A phenylalanine on a target helix offered its aromatic ring to the binder, with a leucine one turn away. The target was a phosphopantetheine binding protein from Myceligenerans, and the binder was a helical minibinder of 94 residues.

Target sequence: MTTHDVSKMDSTVTDDLAAAVGESWAEVLGVAPGTPGTFLSLGGHSIAANRLRSRLARLGVTVTLTDLFDDPSLEDLLHTLRGRADTATDDQDEVSR

Starting binder: SLEEEEELSPEKVVNLFFSFVLFVRKGDDEGLEEVIRYVAKYPRILPLFERLGEERNGDLFPYFLKYIKDDPELQKLFYEFYNNHKEEFEEEIQ

In silico complex, binder last:
Amino acid sequence: MTTHDVSKMDSTVTDDLAAAVGESWAEVLGVAPGTPGTFLSLGGHSIAANRLRSRLARLGVTVTLTDLFDDPSLEDLLHTLRGRADTATDDQDEVSR
Amino acid sequence: SLEEEEELSPEKVVNLFFSFVLFVRKGDDEGLEEVIRYVAKYPRILPLFERLGEERNGDLFPYFLKYIKDDPELQKLFYEFYNNHKEEFEEEIQ
């Protein structure tokens, strides 16, 4: 490699996912982006949970009612989702038929 | 083994009911499965949600109202949810 531009090759995959989840979180809860708090403390309820679940499913991210009603912060949720993606990708033993 | 019986908070009971109704109205079978799996850990409320599943083609509110008729805390939380979120709930169903 020649000498230029080894400046910043940050892995942005998790940052891009975090931004998209954060936008969906803020939108369904009706709060400004970056507002601190937990799902229920920010006014989360069954409707918001369903909206968030649906939005994240369209991003390819699975979230359950348990995940949300356990009252995570956004940071807690992201940590859970990142860990789930790393370990739950080995579900190929499941057969639909 | 018997597992320890846990109580759901009244707020979660109300929220699970509205999630169930929402999933019925949207035809979201996976969501309904999630609610049943969640409440299966709570034997006191599981029969209610099994009954709601049997009656899902009808009006579900009468069954829940009967369940909470002697529980002022659940009644308060139910009506607070309905009054505060009924417009959002109706929008989400469509």

That phenylalanine, F69, shared one part of the target site with T64, L65 and T66. Another stretch contributed H45, S46, I47, N50 and the positively charged R51 and R53. The binder met these residues with helices 1, 2 and 5 and a loop. All structures here were modelled and none measured, so every effect on binding is a prediction too. Each mutant was built on the best design so far, called the current lead, and compared with it.

The first mutant, K12L/N15H, altered binder helix 1, where K12 hydrogen-bonded to the backbone of target F69, and N15 lay against H45 and F69 while bonding to the S46 backbone. Computed binding stayed about level, and the starting design was kept. L12 touched F69 and H15 still met H45 and F69, but both hydrogen bonds disappeared. Elsewhere, binder L22 reached target I47 and binder E92 lost some contacts. New packing may have offset these losses.

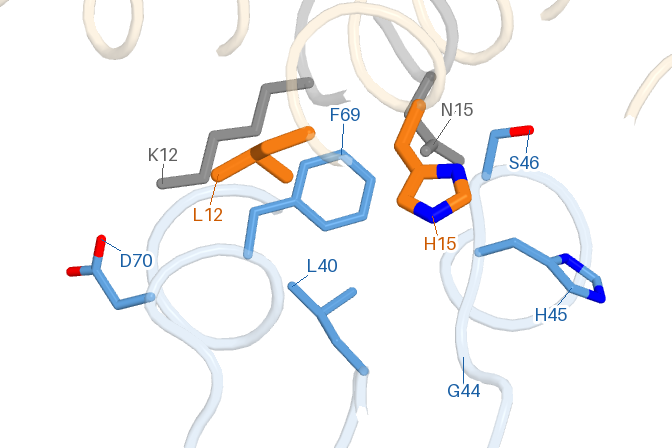
K12L and N15H near target H45, S46 and F69, with old side chains in gray, new ones in orange and target residues in blue. Each close-up shows one of several predicted models, with close polar atoms joined by dashes; the text goes by what most predictions agree on, which may be fewer bonds.

L22F/Y38L/E92R spanned three helices. Binder L22 had rested on target N50 and Y38 on T66, while E92 touched I47, hydrogen-bonded to N50 and formed a salt bridge with R51. The combination was predicted to weaken binding greatly. The mutant could not be placed reliably on the target, so its contacts were unknown. Putting a positive arginine beside R51 was one plausible cause, though the other changes could have contributed.

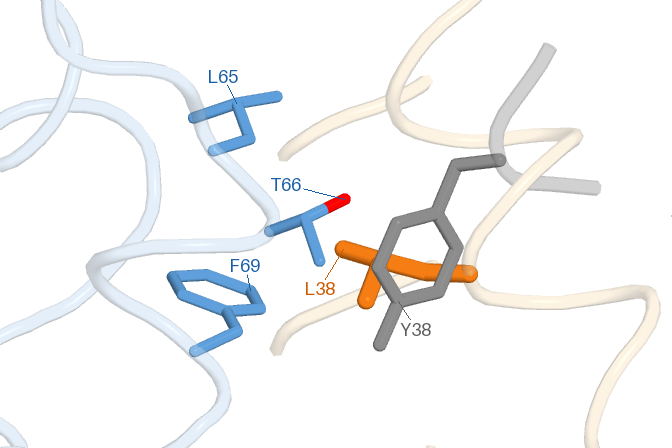
Y38L with target L65, T66 and F69.

F23L changed a single residue in helix 1, a phenylalanine that leaned on target L65. Computed binding went down, and the arrangement of the complex became uncertain. Leucine is also hydrophobic, so the loss suggested that the reach or flat shape of the ring mattered, either against the target or within the binder's own fold.

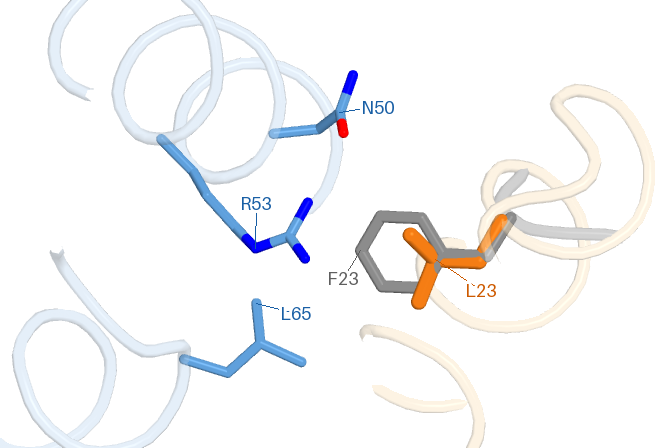
F23L, laid onto the earlier design's pose, near target N50, R53 and L65.

E92Y replaced only the binder glutamate that engaged target I47, N50 and R51. This change was predicted to weaken binding, and it left no dependable model of the interface. Tyrosine can form hydrogen bonds, but it is bulky and uncharged, so losing the salt bridge to R51 was a likely reason.

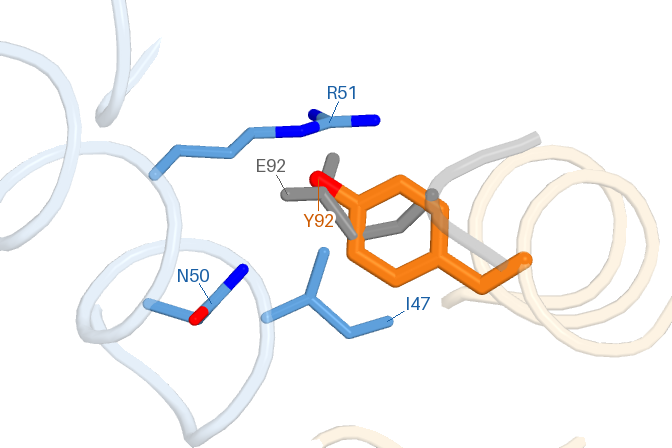
E92Y, laid onto the earlier design's pose, beside target I47, N50 and R51.

In L16F/E34D/E88D, one side chain grew and two shortened. Binder L16 had touched target F69. E34 had paired with R53, touched T64 and hydrogen-bonded to the L65 backbone, while E88 met I47 and paired with R51. Computed binding rose sharply, and this mutant became the current lead.

F16 now spanned target L65 and F69. D34 gave up the R53 salt bridge but kept the backbone bond and settled against L65 as well as T64, and D88 added close packing to its salt bridge with R51. Covering more hydrophobic surface with an aromatic ring was a reasonable explanation, but the three changes arrived together and none could take the credit alone.

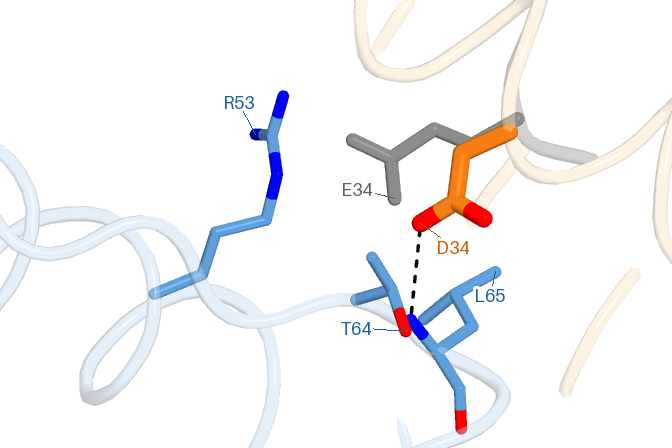
E34D with target R53, T64 and L65.

V35I/F89Y enlarged binder V35, which only grazed target L65, and added a hydroxyl to F89, which sat against I47. The pair was predicted to weaken binding. I35 made fuller contact with L65 and Y89 stayed on I47, so the contacts did not explain the decline.

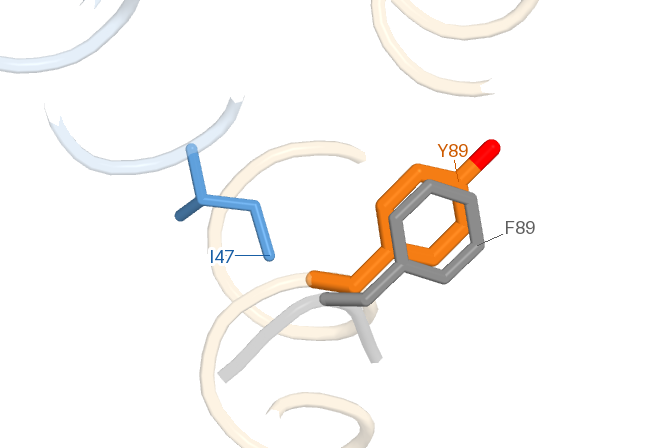
F89Y next to target I47.

V35N/E91W made the same valine, at the fringe of target L65, polar and replaced binder E91, which formed a salt bridge with R51 in the current lead. Computed binding fell steeply, with no trustworthy placement of the binder. Removing an acid near R51 may have hurt, as may putting asparagine, a poor helix former, next to a hydrophobic surface.

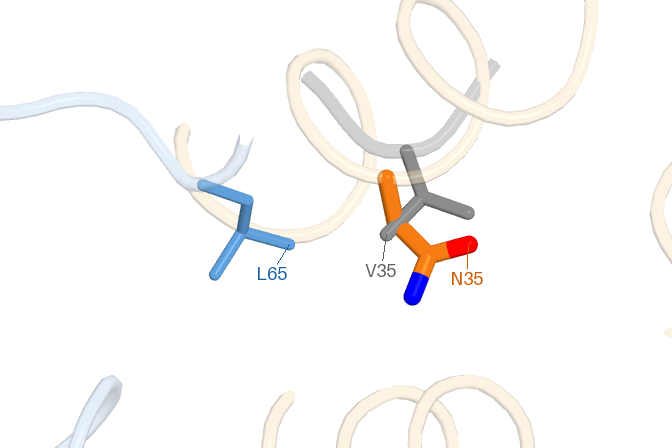
V35N beside target L65.

Next came F16Y/G31D/F81Y. Binder F16 covered target L65 and F69, G31 lay just within reach of R53, and F81 rested on H45 and I47. A large drop in computed binding followed, and the model did not settle on a bound position. Each tyrosine added a hydroxyl to an interface ring, and burying such a group without a hydrogen-bond partner is costly. That possible penalty could not be separated from the effect of G31D.

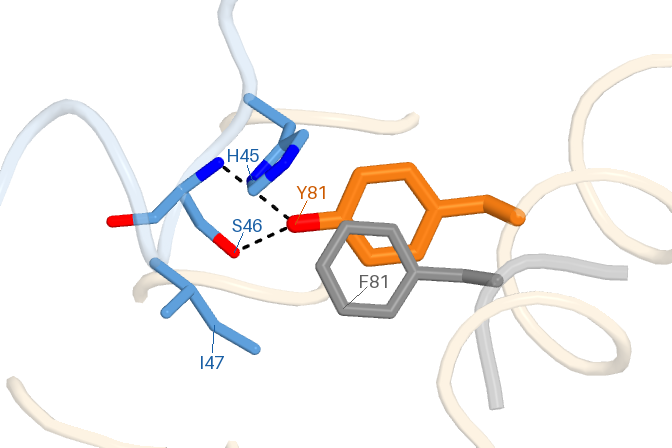
F81Y with target H45, S46 and I47.

K12E/L22F/E30D reversed the charge of binder K12, which touched target F69 and bonded to its backbone. It also enlarged L22, next to N50, and shortened E30, which brushed R53. These changes were predicted to weaken binding severely. No reliable contacts could be read. L22F had now appeared in two mutants with large losses, hinting at limited room near N50, although it had company both times.

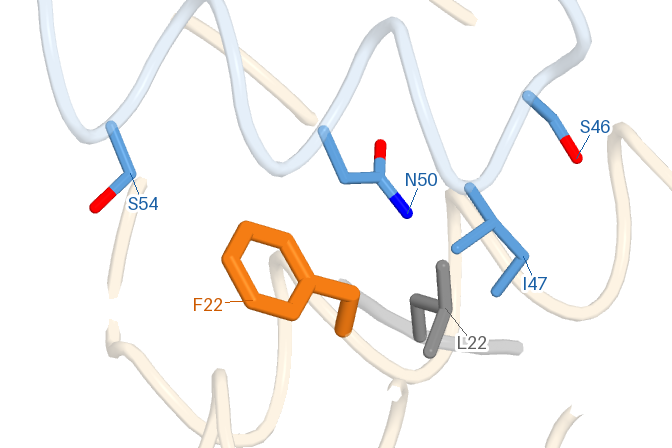
L22F among target S46, I47, N50 and S54.

D28G/F81R removed the binder loop aspartate that paired with target R53 and replaced the ring lying on H45 and I47. Computed binding went far down, and the docking became uncertain. Either change could have been responsible, since glycine cannot keep a salt bridge and arginine brought a positive charge to a hydrophobic contact on an already basic target helix.

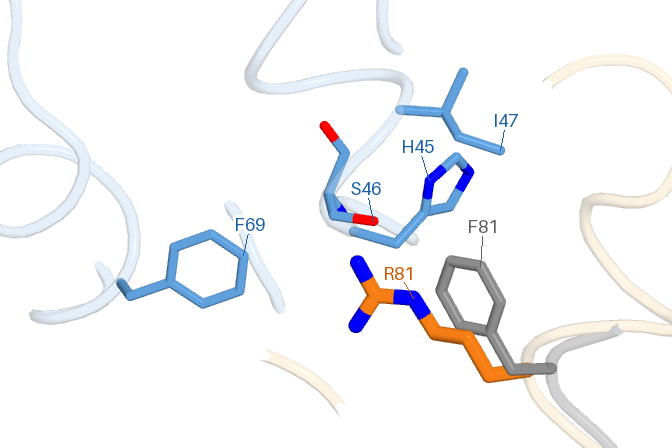
F81R, laid onto the earlier design's pose, near target H45, S46, I47 and F69.

S19L exchanged a small polar residue in binder helix 1 that made only glancing contact with target S46 and L65. The change was predicted to strengthen binding and was carried into the current lead. L19 reached S46, L65 and F69, and nearby binder N15 gained a hydrogen bond to S46. Because this change came alone, the gain could be assigned to it. Leucine probably filled space that serine had left open, extending the hydrophobic surface one helical turn from F16.

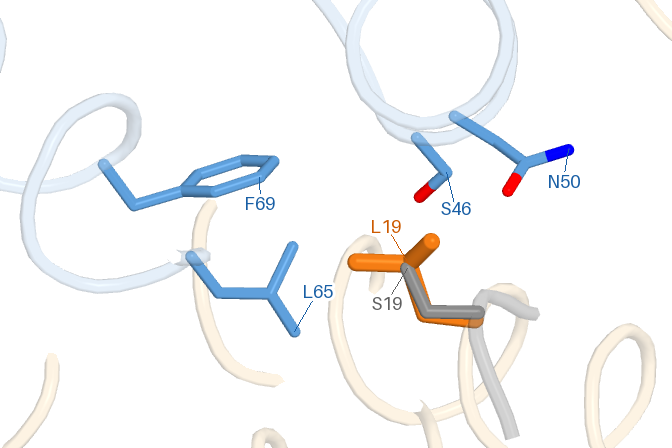
S19L with target S46, N50, L65 and F69.

N15W/F23Q/G31D followed. In the current lead, binder N15 touched target H45 and F69 and hydrogen-bonded to S46, F23 now lay against R53, and G31 skimmed that same arginine. Computed binding dropped a long way. W15 spread over L40, H45, S46 and F69 but kept only the hydrogen bond made by its own backbone. Q23 bonded to N50, and binder D31 and D34 paired with R53 while D28 lost it. The new contacts evidently did not compensate, perhaps because asparagine's fit at S46 and the ring at position 23 were worth more.

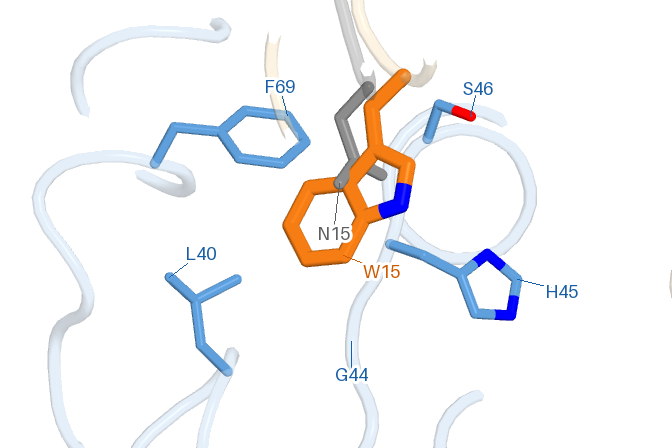
N15W near target L40, H45, S46 and F69.

S9P/D34Q/D88E involved binder S9, a loop residue with no lasting target contact, and two acids. D34 touched target T64 and L65 and bonded to the L65 backbone, while D88 met I47 and paired with R51. Predicted binding was essentially unchanged, so the current lead stood. Q34 and E88 reproduced those contacts and P9 stayed clear of the target, although binder F23, V35 and Y38 lost some packing. Position 34 seemed able to do its job without a charge.

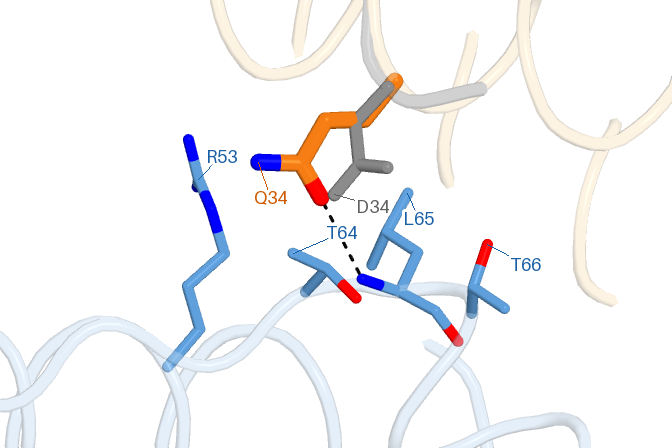
D34Q with target R53, T64, L65 and T66.

F16L/D28N/E30V restored leucine where binder F16 covered target L65 and F69. It also neutralized D28, the partner of R53, and E30, at that arginine's edge. The result was a large fall in computed binding. L16 reached only F69, neither N28 nor V30 held a steady contact, and binder L19 slipped off F69. Thinner hydrophobic packing and the missing salt bridge were both plausible causes.

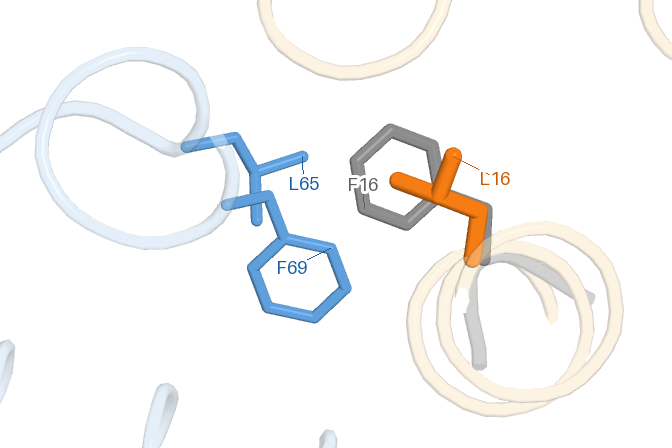
F16L beside target L65 and F69.

Both changes in F81I/E92A lay in binder helix 5, where F81 contacted target H45, S46 and I47, and E92 bonded to N50 and paired with R51. Together they were predicted to weaken binding substantially. I81 no longer held on to the target, A92 only brushed I47 and N50, and the backbone of binder N15 lost its bond to S46. The smaller side chains were apparently too short to maintain this side of the interface.

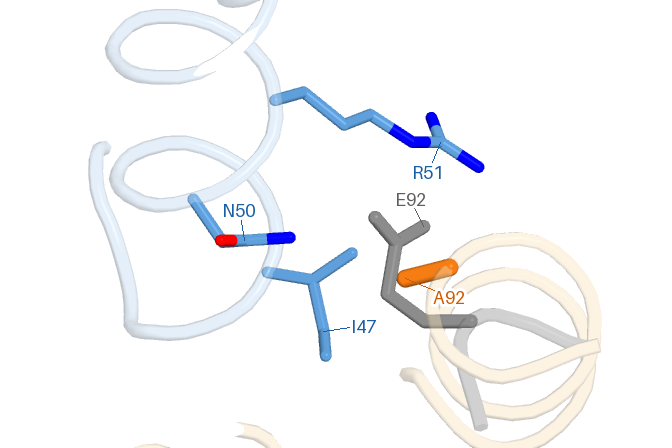
E92A with target I47, N50 and R51.

K12R/F16W/F89H changed binder K12, which touched and hydrogen-bonded to target F69, along with F16 over L65 and F69 and F89 over I47. Computed binding plunged, and no clear bound arrangement emerged. Tryptophan may have been too large for the space that phenylalanine occupied, or histidine too polar for I47, but the individual effects were unresolved.

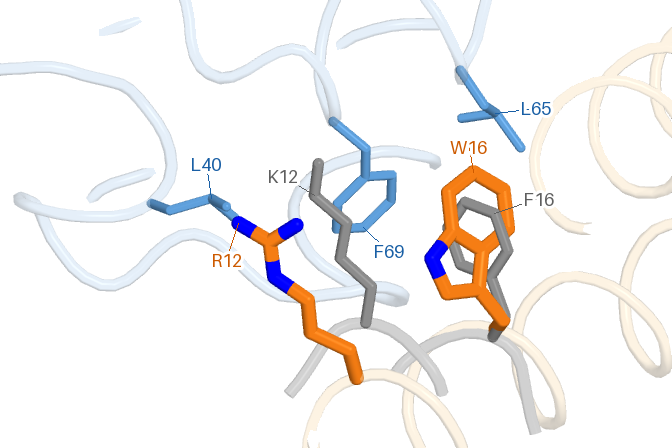
F16W and K12R near target L40, L65 and F69.

D34Q/E87D revisited the binder aspartate that lay against target T64 and L65 and bonded to the L65 backbone, and shortened E87, which had no steady contact with the target. Computed binding went up, and both changes joined the current lead. Q34 made the same contacts as D34, D87 remained off the interface, and binder K12, F23 and V35 lost some packing, so the contacts did not account for the gain. Since D34Q had also been part of a neutral mutant, the accompanying changes probably mattered in one case or both.

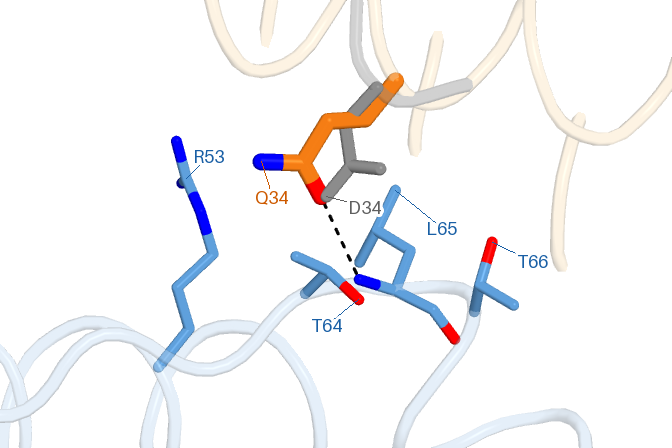
D34Q alongside target R53, T64, L65 and T66.

F23W/H85Y/E91K enlarged binder F23, by now resting on target N50, and H85, which lay against H45 and I47. It also reversed the charge of E91 at the margin of R51. This mutant was predicted to weaken binding greatly and was set aside. Its position on the target was uncertain, leaving crowding by the larger rings and repulsion between lysine and R51 as possible reasons.

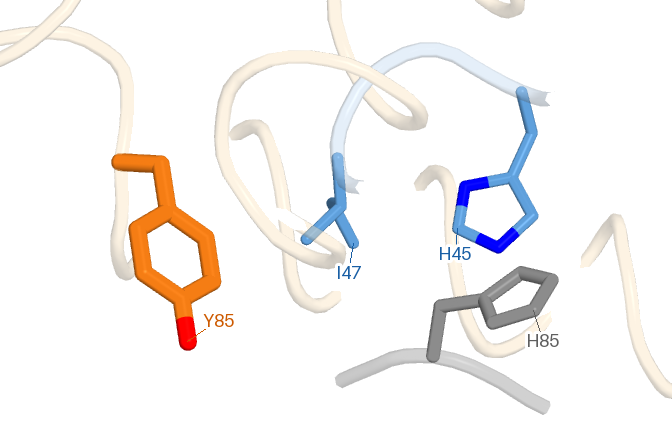
H85Y, laid onto the earlier design's pose, with target H45 and I47.

The best design overall carried L16F/S19L/E34Q/E87D/E88D relative to the start. Its interface was modelled with confidence, and its predicted binding was far stronger than that of the starting design.

Final binder: SLEEEEELSPEKVVNFFFLFVLFVRKGDDEGLEQVIRYVAKYPRILPLFERLGEERNGDLFPYFLKYIKDDPELQKLFYEFYNNHKDDFEEEIQ

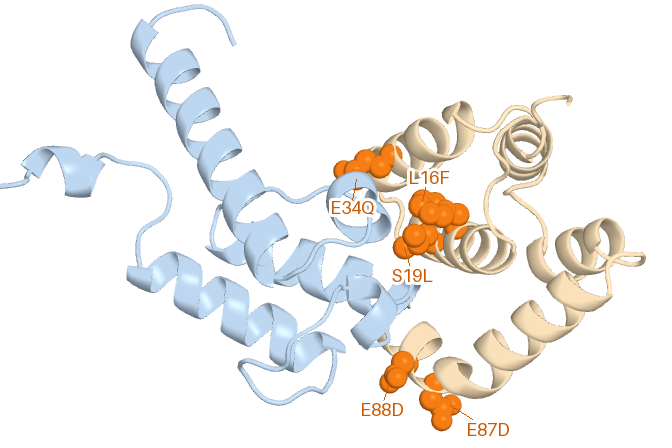
The whole final complex, with the target in pale blue, the binder in pale orange and side chains that differ from the start as orange spheres.

The predictions favored a binder that covered target L65 and F69 with well-fitted hydrophobic side chains, namely phenylalanine at binder position 16 and leucine at 19, the latter being the only gain traced to a single change. Hydrogen bonds bordered this patch, from binder K12 to the F69 backbone, N15 to S46 and Q34 to the L65 backbone, while Y38 lay over T66 and F69. Binder L22 and F23 rested on target N50, and the rings of F81, H85 and F89 gathered around target I47, the first two also meeting H45. The target's arginines were best served by acids, with binder D28 facing R53, and D88 and E92 facing R51.

The predictions disfavored trading binder F23 for leucine or E92 for tyrosine, each tested alone. Combined changes argued, less directly, against removing or reversing the acids near R51 and R53, putting bulky rings at positions 15 and 22, and making F16, F81 or F89 smaller, larger or more polar. Added contacts alone did not ensure better computed binding, and the modelled site seemed to prefer side chains that matched its shape while preserving the surrounding polar pairs.